# Mutational analysis of a minibinder against a MerR regulator

The target was a DNA-binding transcriptional MerR regulator from Comamonadaceae.

Target sequence: MRIGELARRTGTTPKALRLYEARGLLGTVARAGSYRQYGEQDVVQVQLIRQAQALGFRLSQLDGLNALHTPAGWTHIATLVATRRAAVARELERLQALAHELATLEAQLHTCDSHPLHLPCAA

Starting minibinder sequence: GRAEELREYVRFFEERLRAARRARRENDDPRLRRIERRLRRLIREARRALARAERGEEGGDDEEADRAINYFSAQLFQVNQSLILVIFEQAQ

Structure prediction before any mutation:
């Protein structure tokens, strides 16, 4: 198929596909004369790139997707995912600590004016 | 050698079968069942190719072994693509 059909089938644009190719994310693509010819494997590859971007990965992080014929390509993708999961886990811990600090501050700033007149303020 | 390379493909496909089984335990997807069936077939084919290569190691069936290696390299690429795609789609 040509680039226009690949774009339609994958919900992308020819501009995006040329960018993927320029970054080496599409493997060896057959040619018919001066035109690039794409196959079903290229459909899956573009879908992979799109799903990785939806998960928050940048194109510069996805070099392993063009080496999936090797253990190194698989390992690269597995490491990429594990590294991001660990980073997200650290940020979650940080945000949880911040939420606790804010809850403490909110309690300290709570005023007696929010309570009935006969109730004493807590310390 | 060629026998060692074919032995590595058996190992790679077995690892992928384990990964597909893990993914299916998380989310039973028909695509994962198809990938598992394909992997079981590929493991059988790779073991047969390995056995032939081990028998012919001195005899020079090098052309057949080279064709098998090229076939399994292409199959590994396609399996890895398909499996990662399903795993990524399920993470959303």
């Amino acid at each position: 198929m040509r680039i226009g059909e690949l774009a339609r089938r994958t919900g992308t644009t020819p501009k995006a596909l040329r960018l993927y190719e320029a970054r080496g994310l599409l493997g060896t693509v057959a040619r018919a004369g001066s035109y690039r010819q794409y196959g079903e494997q290229d459909v899956v590859q573009v879908q992979l790139i799109r799903q990785a971007q939806a998960l928050g990965f940048r194109l510069s992080q996805l070099d392993g997707l063009n080496a999936l014929h090797t253990p190194a390509g698989w390992t690269h993708i597995a490491t990429l995912v594990a590294t991001r999961r660990a980073a997200v886990a650290r940020e979650l811990e940080r945000l949880q600590a911040l939420a606790h600090e804010l809850a403490t501050l909110e309690a300290q700033l709570h005023t007696c004016d929010s309570h009935p007149l006969h109730l004493p303020c807590a310390a | 050698g060629r026998a060692e390379e074919l032995r590595e493909y058996v190992r790679f496909f077995e690892e992928r079968l384990r990964a597909a089984r893990r993914a299916r335990r998380e989310n039973d997807d028909p695509r994962l069942r198809r990938i598992e069936r394909r992997l079981r077939r590929l493991i059988r084919e790779a073991r047969r190719a390995l056995a032939r290569a081990e028998r012919g190691e001195e005899g020079g069936d090098d052309e057949e072994a080279d064709r098998a290696i090229n076939y399994f390299s292409a199959q590994l690429f396609q399996v890895n693509q398909s499996l990662i795609l399903v795993i990524f789609e399920q993470a959303q």

All structures and binding effects described here were computed, and none was measured.

## 1. E4R

The first mutation, E4R, was predicted to be harmless. Position 4, in the binder's first helix, made no persistent contact with the target as either glutamate or arginine, which probably explains why reversing its charge mattered so little. The starting design remained the baseline, meaning the best design so far.

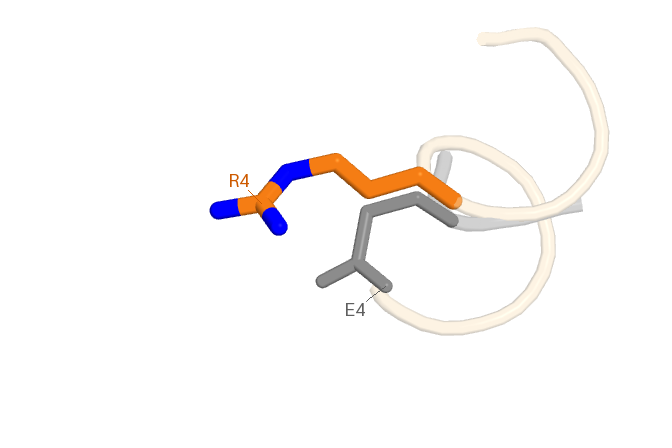
E4R, with no target residue near enough to draw; close-ups show the old side chain in gray, the new one in orange and target residues in blue. The close-ups each come from a single predicted structure, whose polar contacts are dashed; the text counts only contacts that most of the models share.

## 2. Q92R

Predicted affinity was essentially unchanged by Q92R, at the binder's C-terminus. Like glutamine, arginine hydrogen-bonded to target Q51 and rested against L55, and it also reached A54. Both side chains can donate hydrogen bonds, so they appeared interchangeable here. The mutation was not adopted in this trial.

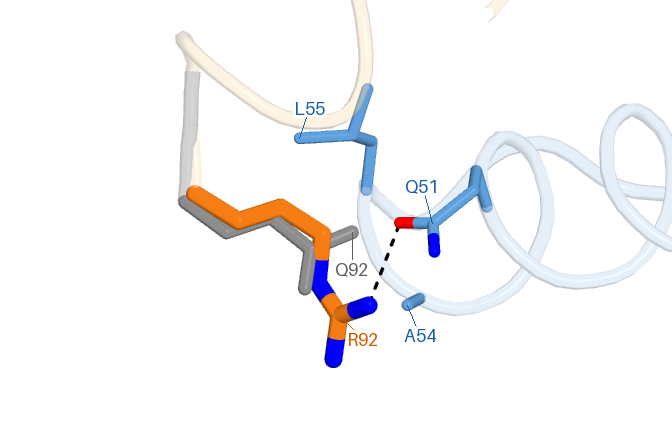
Q92R beside target Q51, A54 and L55.

## 3. N80I/Q81M

With N80I/Q81M, the modelled interface deteriorated severely, and the pair was rejected. In the binder's third helix, N80 had hydrogen-bonded to the backbone of target L68, and Q81 to Q45 and the backbone of Q41. Isoleucine and methionine side chains cannot replace those bonds, a plausible cause of the decline. The variant could not be placed reliably on the target, so its contacts were unknown, as was each mutation's share of the effect.

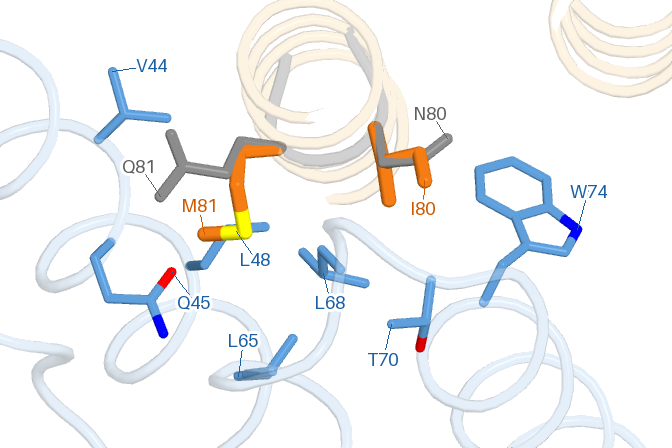
N80I/Q81M laid onto the baseline pose, with target V44, Q45, L48, L65, L68, T70 and W74.

## 4. I84Y/F88Y

I84Y/F88Y was predicted to be very harmful. Both positions lie in the third helix, where I84 had nestled among target L48, L68, W74 and I77, and F88 among Q51, A52, L55, I77 and V81. Tyrosines may have been too bulky or too polar for this largely hydrophobic surface, although no dependable binding pose emerged to show it. The baseline was kept.

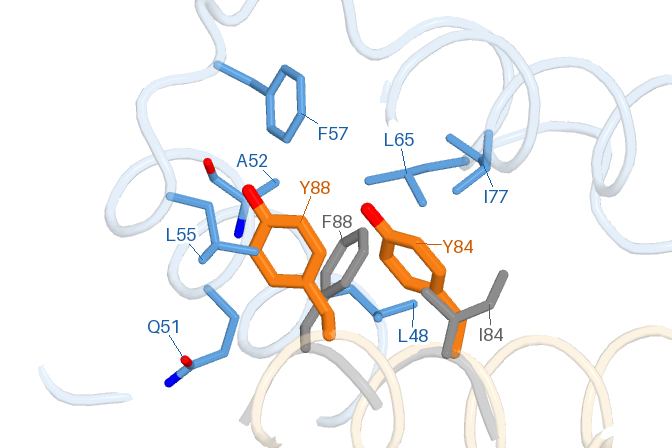
I84Y/F88Y superposed on the baseline pose, with target L48, Q51, A52, L55, F57, L65 and I77.

## 5. Q75E

The modelled interface was about the same after Q75E. Although position 75 belongs to the third helix, neither residue engaged the target consistently, so the added negative charge apparently had nothing there to attract or repel. The mutation was not retained.

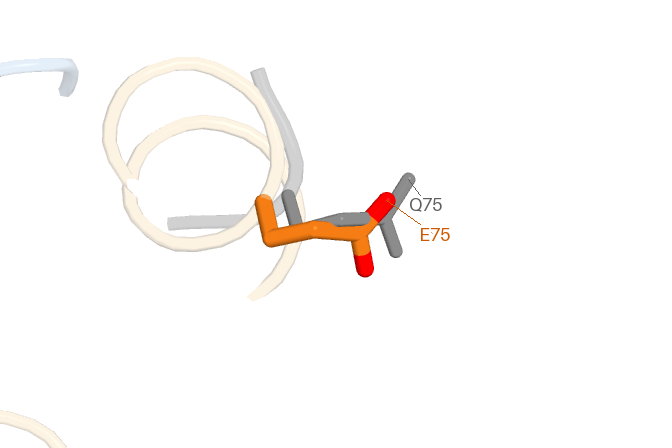
Q75E, with no target residue within drawing range.

## 6. F77P

Predicted affinity decreased with F77P. In the third helix, the binder's F77 had spanned target Q41, L68 and H69, whereas proline reached only H69. Binder Q81 gained a hydrogen bond to Q41, but evidently not enough to compensate. The loss of the broad aromatic ring probably mattered, and proline may also have strained the helix. F77 stayed.

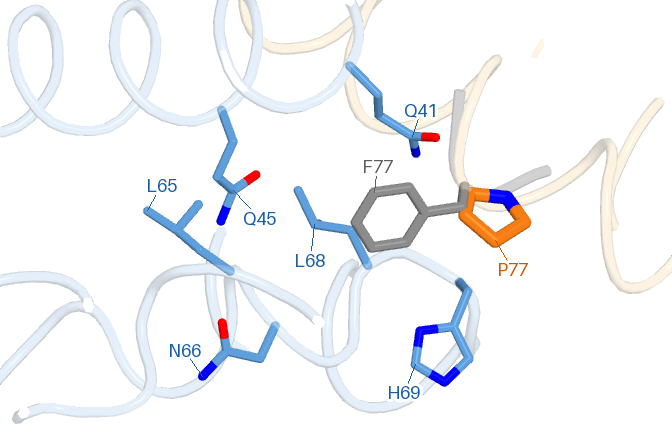
F77P with target Q41, Q45, L65, N66, L68 and H69.

## 7. A19L

A19L was predicted to be helpful and became the new baseline. Both alanine and leucine touched target W74 from the binder's first helix, but the larger leucine could presumably cover more of the indole ring. Elsewhere, binder Q78 formed a hydrogen bond to target Q41, which may also have contributed.

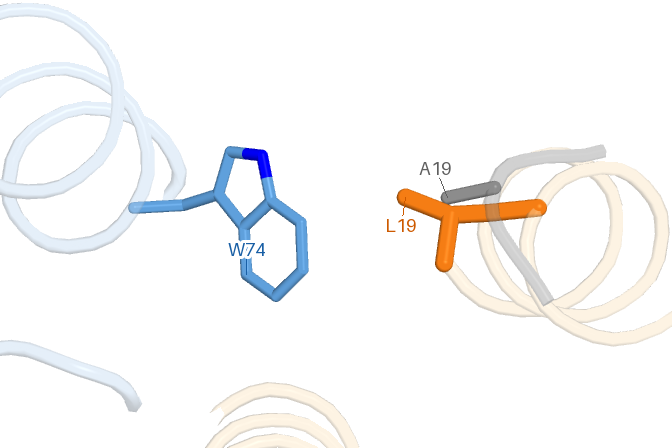
A19L next to target W74.

## 8. E58G

E58G left predicted affinity about where it was. This loop position in the binder had no lasting contact with the target before or after, so removing its charged side chain appeared to cost nothing. The A19L design remained the baseline.

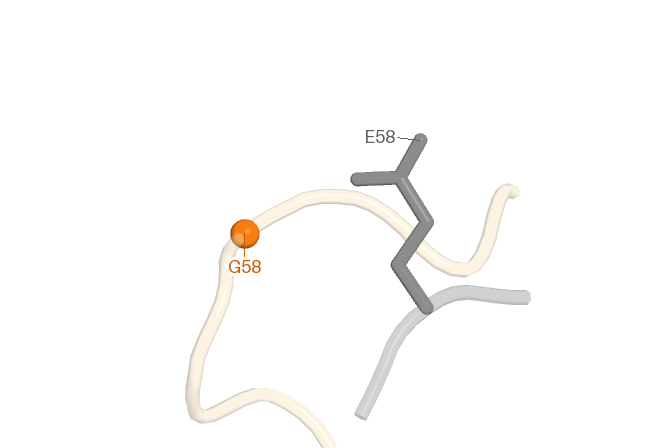
E58G, with the old binder laid onto the new pose and no target residue close enough to show.

## 9. R16K/N80R

The modelled interface deteriorated under R16K/N80R, which was discarded. In the first helix, lysine lay against target W74 as arginine had. R80 preserved the contacts of N80, including the hydrogen bond to the L68 backbone, and added a bond to the backbone of T70. However, binder L83 lost touch with W74. Poorer packing around the tryptophan may have outweighed the extra bond, though neither mutation could be blamed individually.

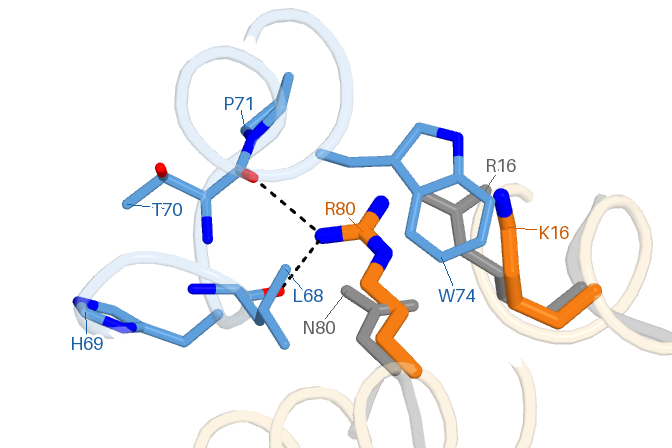
R16K/N80R with target L68, H69, T70, P71 and W74.

## 10. L76R

A large decrease in predicted affinity followed L76R. From the third helix, leucine had only grazed target L68 and H69, while arginine leaned on H69 and hydrogen-bonded to its backbone. At the same time, binder F12 lost target P71, and binder Q78 lost its bond to Q41. The long, charged side chain may have gained its local bond by unsettling the wider fit. Leucine was retained.

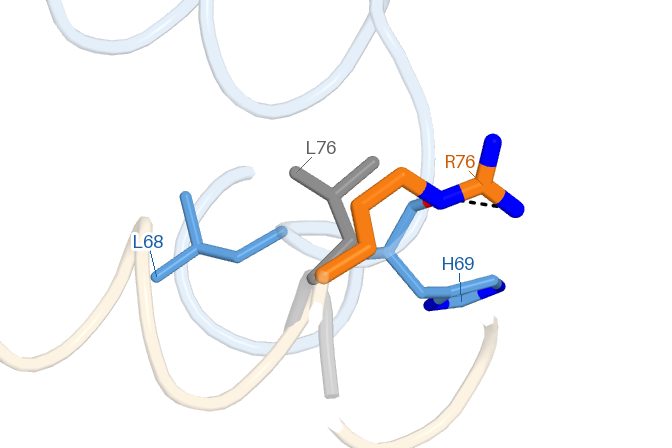
L76R beside target L68 and H69.

## 11. F12S/F77L

F12S/F77L was predicted to be harmful and was not carried forward. In the first helix, serine gave up the contact between F12 and target P71. L77 still met target L68 and H69 but no longer reached Q41. The Q78 bond to Q41 also disappeared, as did the contact between binder I84 and target I77. Replacing aromatic rings with smaller side chains probably loosened the fit, but the two effects were not separable.

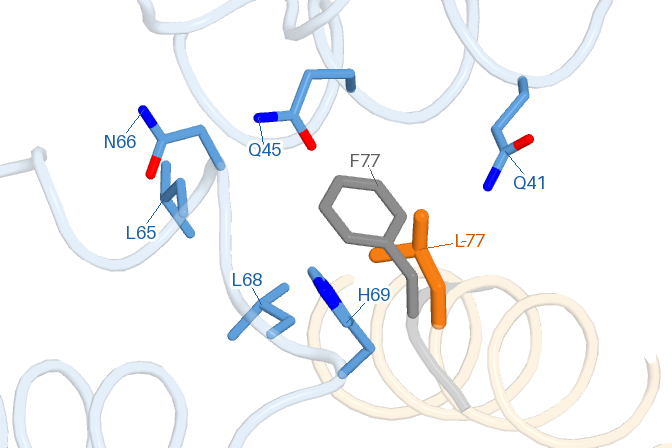
F77L with target Q41, Q45, L65, N66, L68 and H69.

## 12. I84M

Predicted affinity increased with I84M, which joined A19L in the baseline. Methionine kept the contacts with target L48, W74 and I77 but gave up L68. Nearby, binder I87 came against W74, and binder F88 lost V81 while regaining target I77, which it had touched in the starting design. Being unbranched and flexible, methionine may have let its neighbours settle more closely onto the hydrophobic surface.

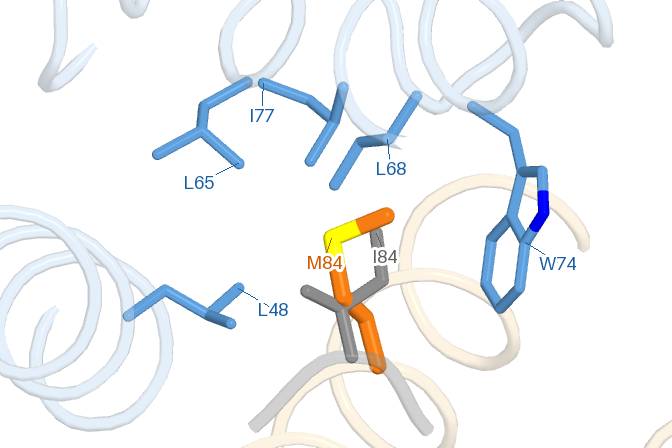
I84M among target L48, L65, L68, W74 and I77.

## 13. I87L/Q92R

The modelled interface improved with I87L/Q92R, and both mutations entered the baseline. L87, in the third helix, touched target W74 as isoleucine had, while R92 kept the hydrogen bond to Q51 but lost L55. Target L48 gained contact with binder F88 and lost it with binder Q81. Since Q92R alone had been neutral in the starting design, leucine's different shape was the likelier source of the gain, but I87L was never tested alone.

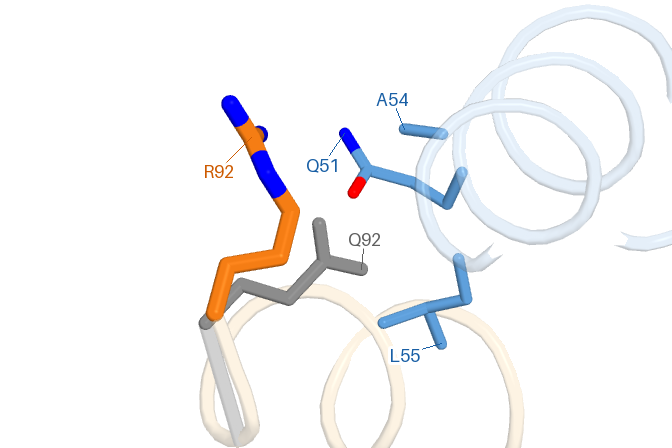
Q92R near target Q51, A54 and L55.

## 14. Q78E/F88S

Q78E/F88S lowered predicted affinity and was set aside. In the third helix, E78 merely brushed target Q41, to which Q78 had been hydrogen-bonded. Serine at 88 formed a hydrogen bond to Q51 but abandoned the phenyl ring's contacts with L48, A52, L55 and I77. Binder E89 also lost Q51, although binder Q81 gained Q41 and L48. Uncovering the hydrophobic patch was a likely cost, to which the lost Q78 bond may have added.

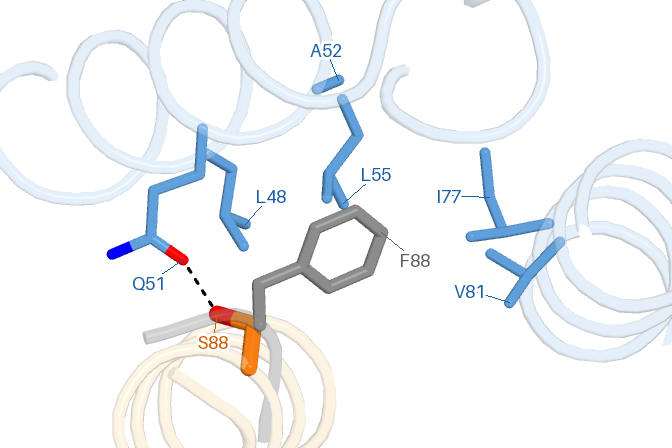
F88S with target L48, Q51, A52, L55, I77 and V81.

## 15. F88Y

On its own, F88Y caused the modelled interface to deteriorate sharply, and phenylalanine was kept. Tyrosine retained target Q51 and L55 but lost L48, A52 and I77. Binder E89 again lost Q51, while binder Q81 regained L48. The hydroxyl was probably difficult to bury, pushing the ring away from its nonpolar site. This mutation might therefore account for much of the decline in trial 4, leaving the effect of I84Y unresolved.

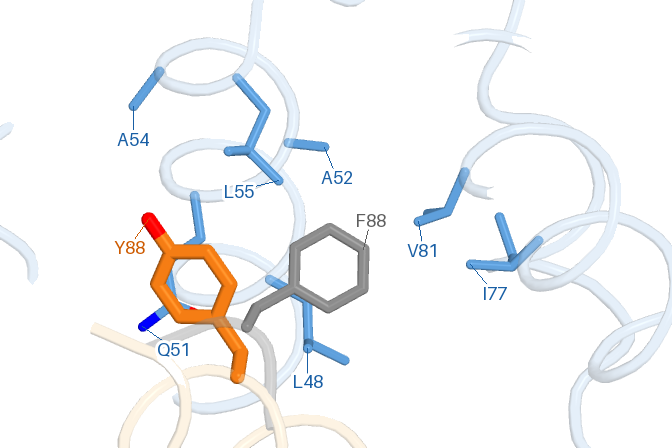
F88Y with target L48, Q51, A52, A54, L55, I77 and V81.

## 16. F12A

Predicted affinity decreased with F12A, so the baseline stood. Like serine in trial 11, alanine made no stable contact with target P71, and the bond from binder Q78 to Q41 vanished, although binder M84 picked up L68. Aromatic rings stack well against proline, and neither small residue appeared able to substitute.

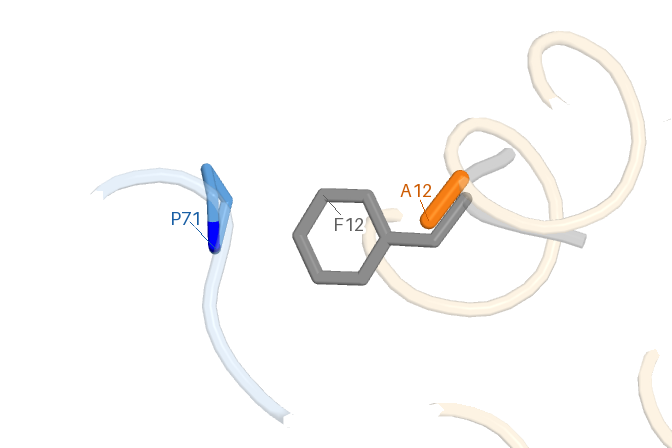
F12A beside target P71.

## The final design and what the target favors

The best design carried A19L/I84M/I87L/Q92R. Its interface was modelled with confidence and was predicted to be far better than that of the starting design.

Final sequence: GRAEELREYVRFFEERLRLARRARRENDDPRLRRIERRLRRLIREARRALARAERGEEGGDDEEADRAINYFSAQLFQVNQSLMLVLFEQAR

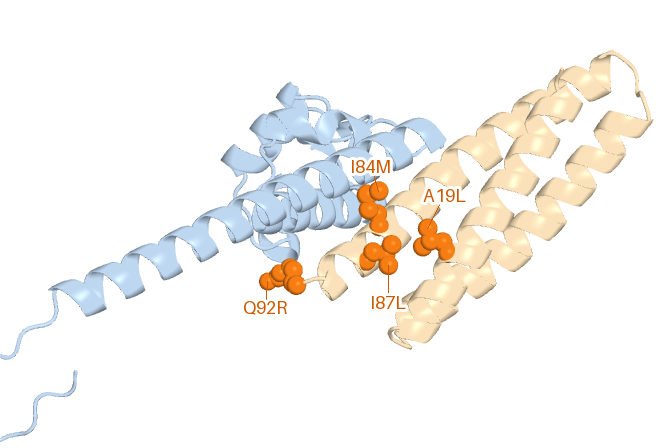
The final complex, with the target in pale blue, the binder in pale orange and side chains that differ from the start as orange spheres.

The predictions favored a hydrophobic face on the binder's third helix, centred on positions 84 and 88. Flexible methionine suited position 84, against target L48, W74 and I77. Position 88 called for a large, nonpolar ring against L48, A52, L55 and I77, with phenylalanine clearly preferred to tyrosine. Target W74 was best surrounded by binder R16, L19, N80, L83, M84 and L87, and enlarging position 19 from alanine to leucine helped.

Around this core, the models favored phenylalanine at 12 against target P71, leucine at 76 against H69, and phenylalanine at 77 across Q41, L68 and H69. They also supported keeping the binder's polar amides, although these were changed only alongside other mutations: Q78 bonded to Q41, N80 to the L68 backbone, and Q81 to Q45 and the Q41 backbone. Either glutamine or arginine at 92 could bond to Q51, and the mutations at noncontacting positions 4, 58 and 75 made little difference.

The predictions argued against small residues at 12, arginine at 76, proline at 77, hydroxyl-bearing residues at 88, and making 80 and 81 hydrophobic together. Variants with R76, R80 or S88 each gained a hydrogen bond yet fell in predicted affinity, suggesting that new polar contacts should not come at the expense of packing.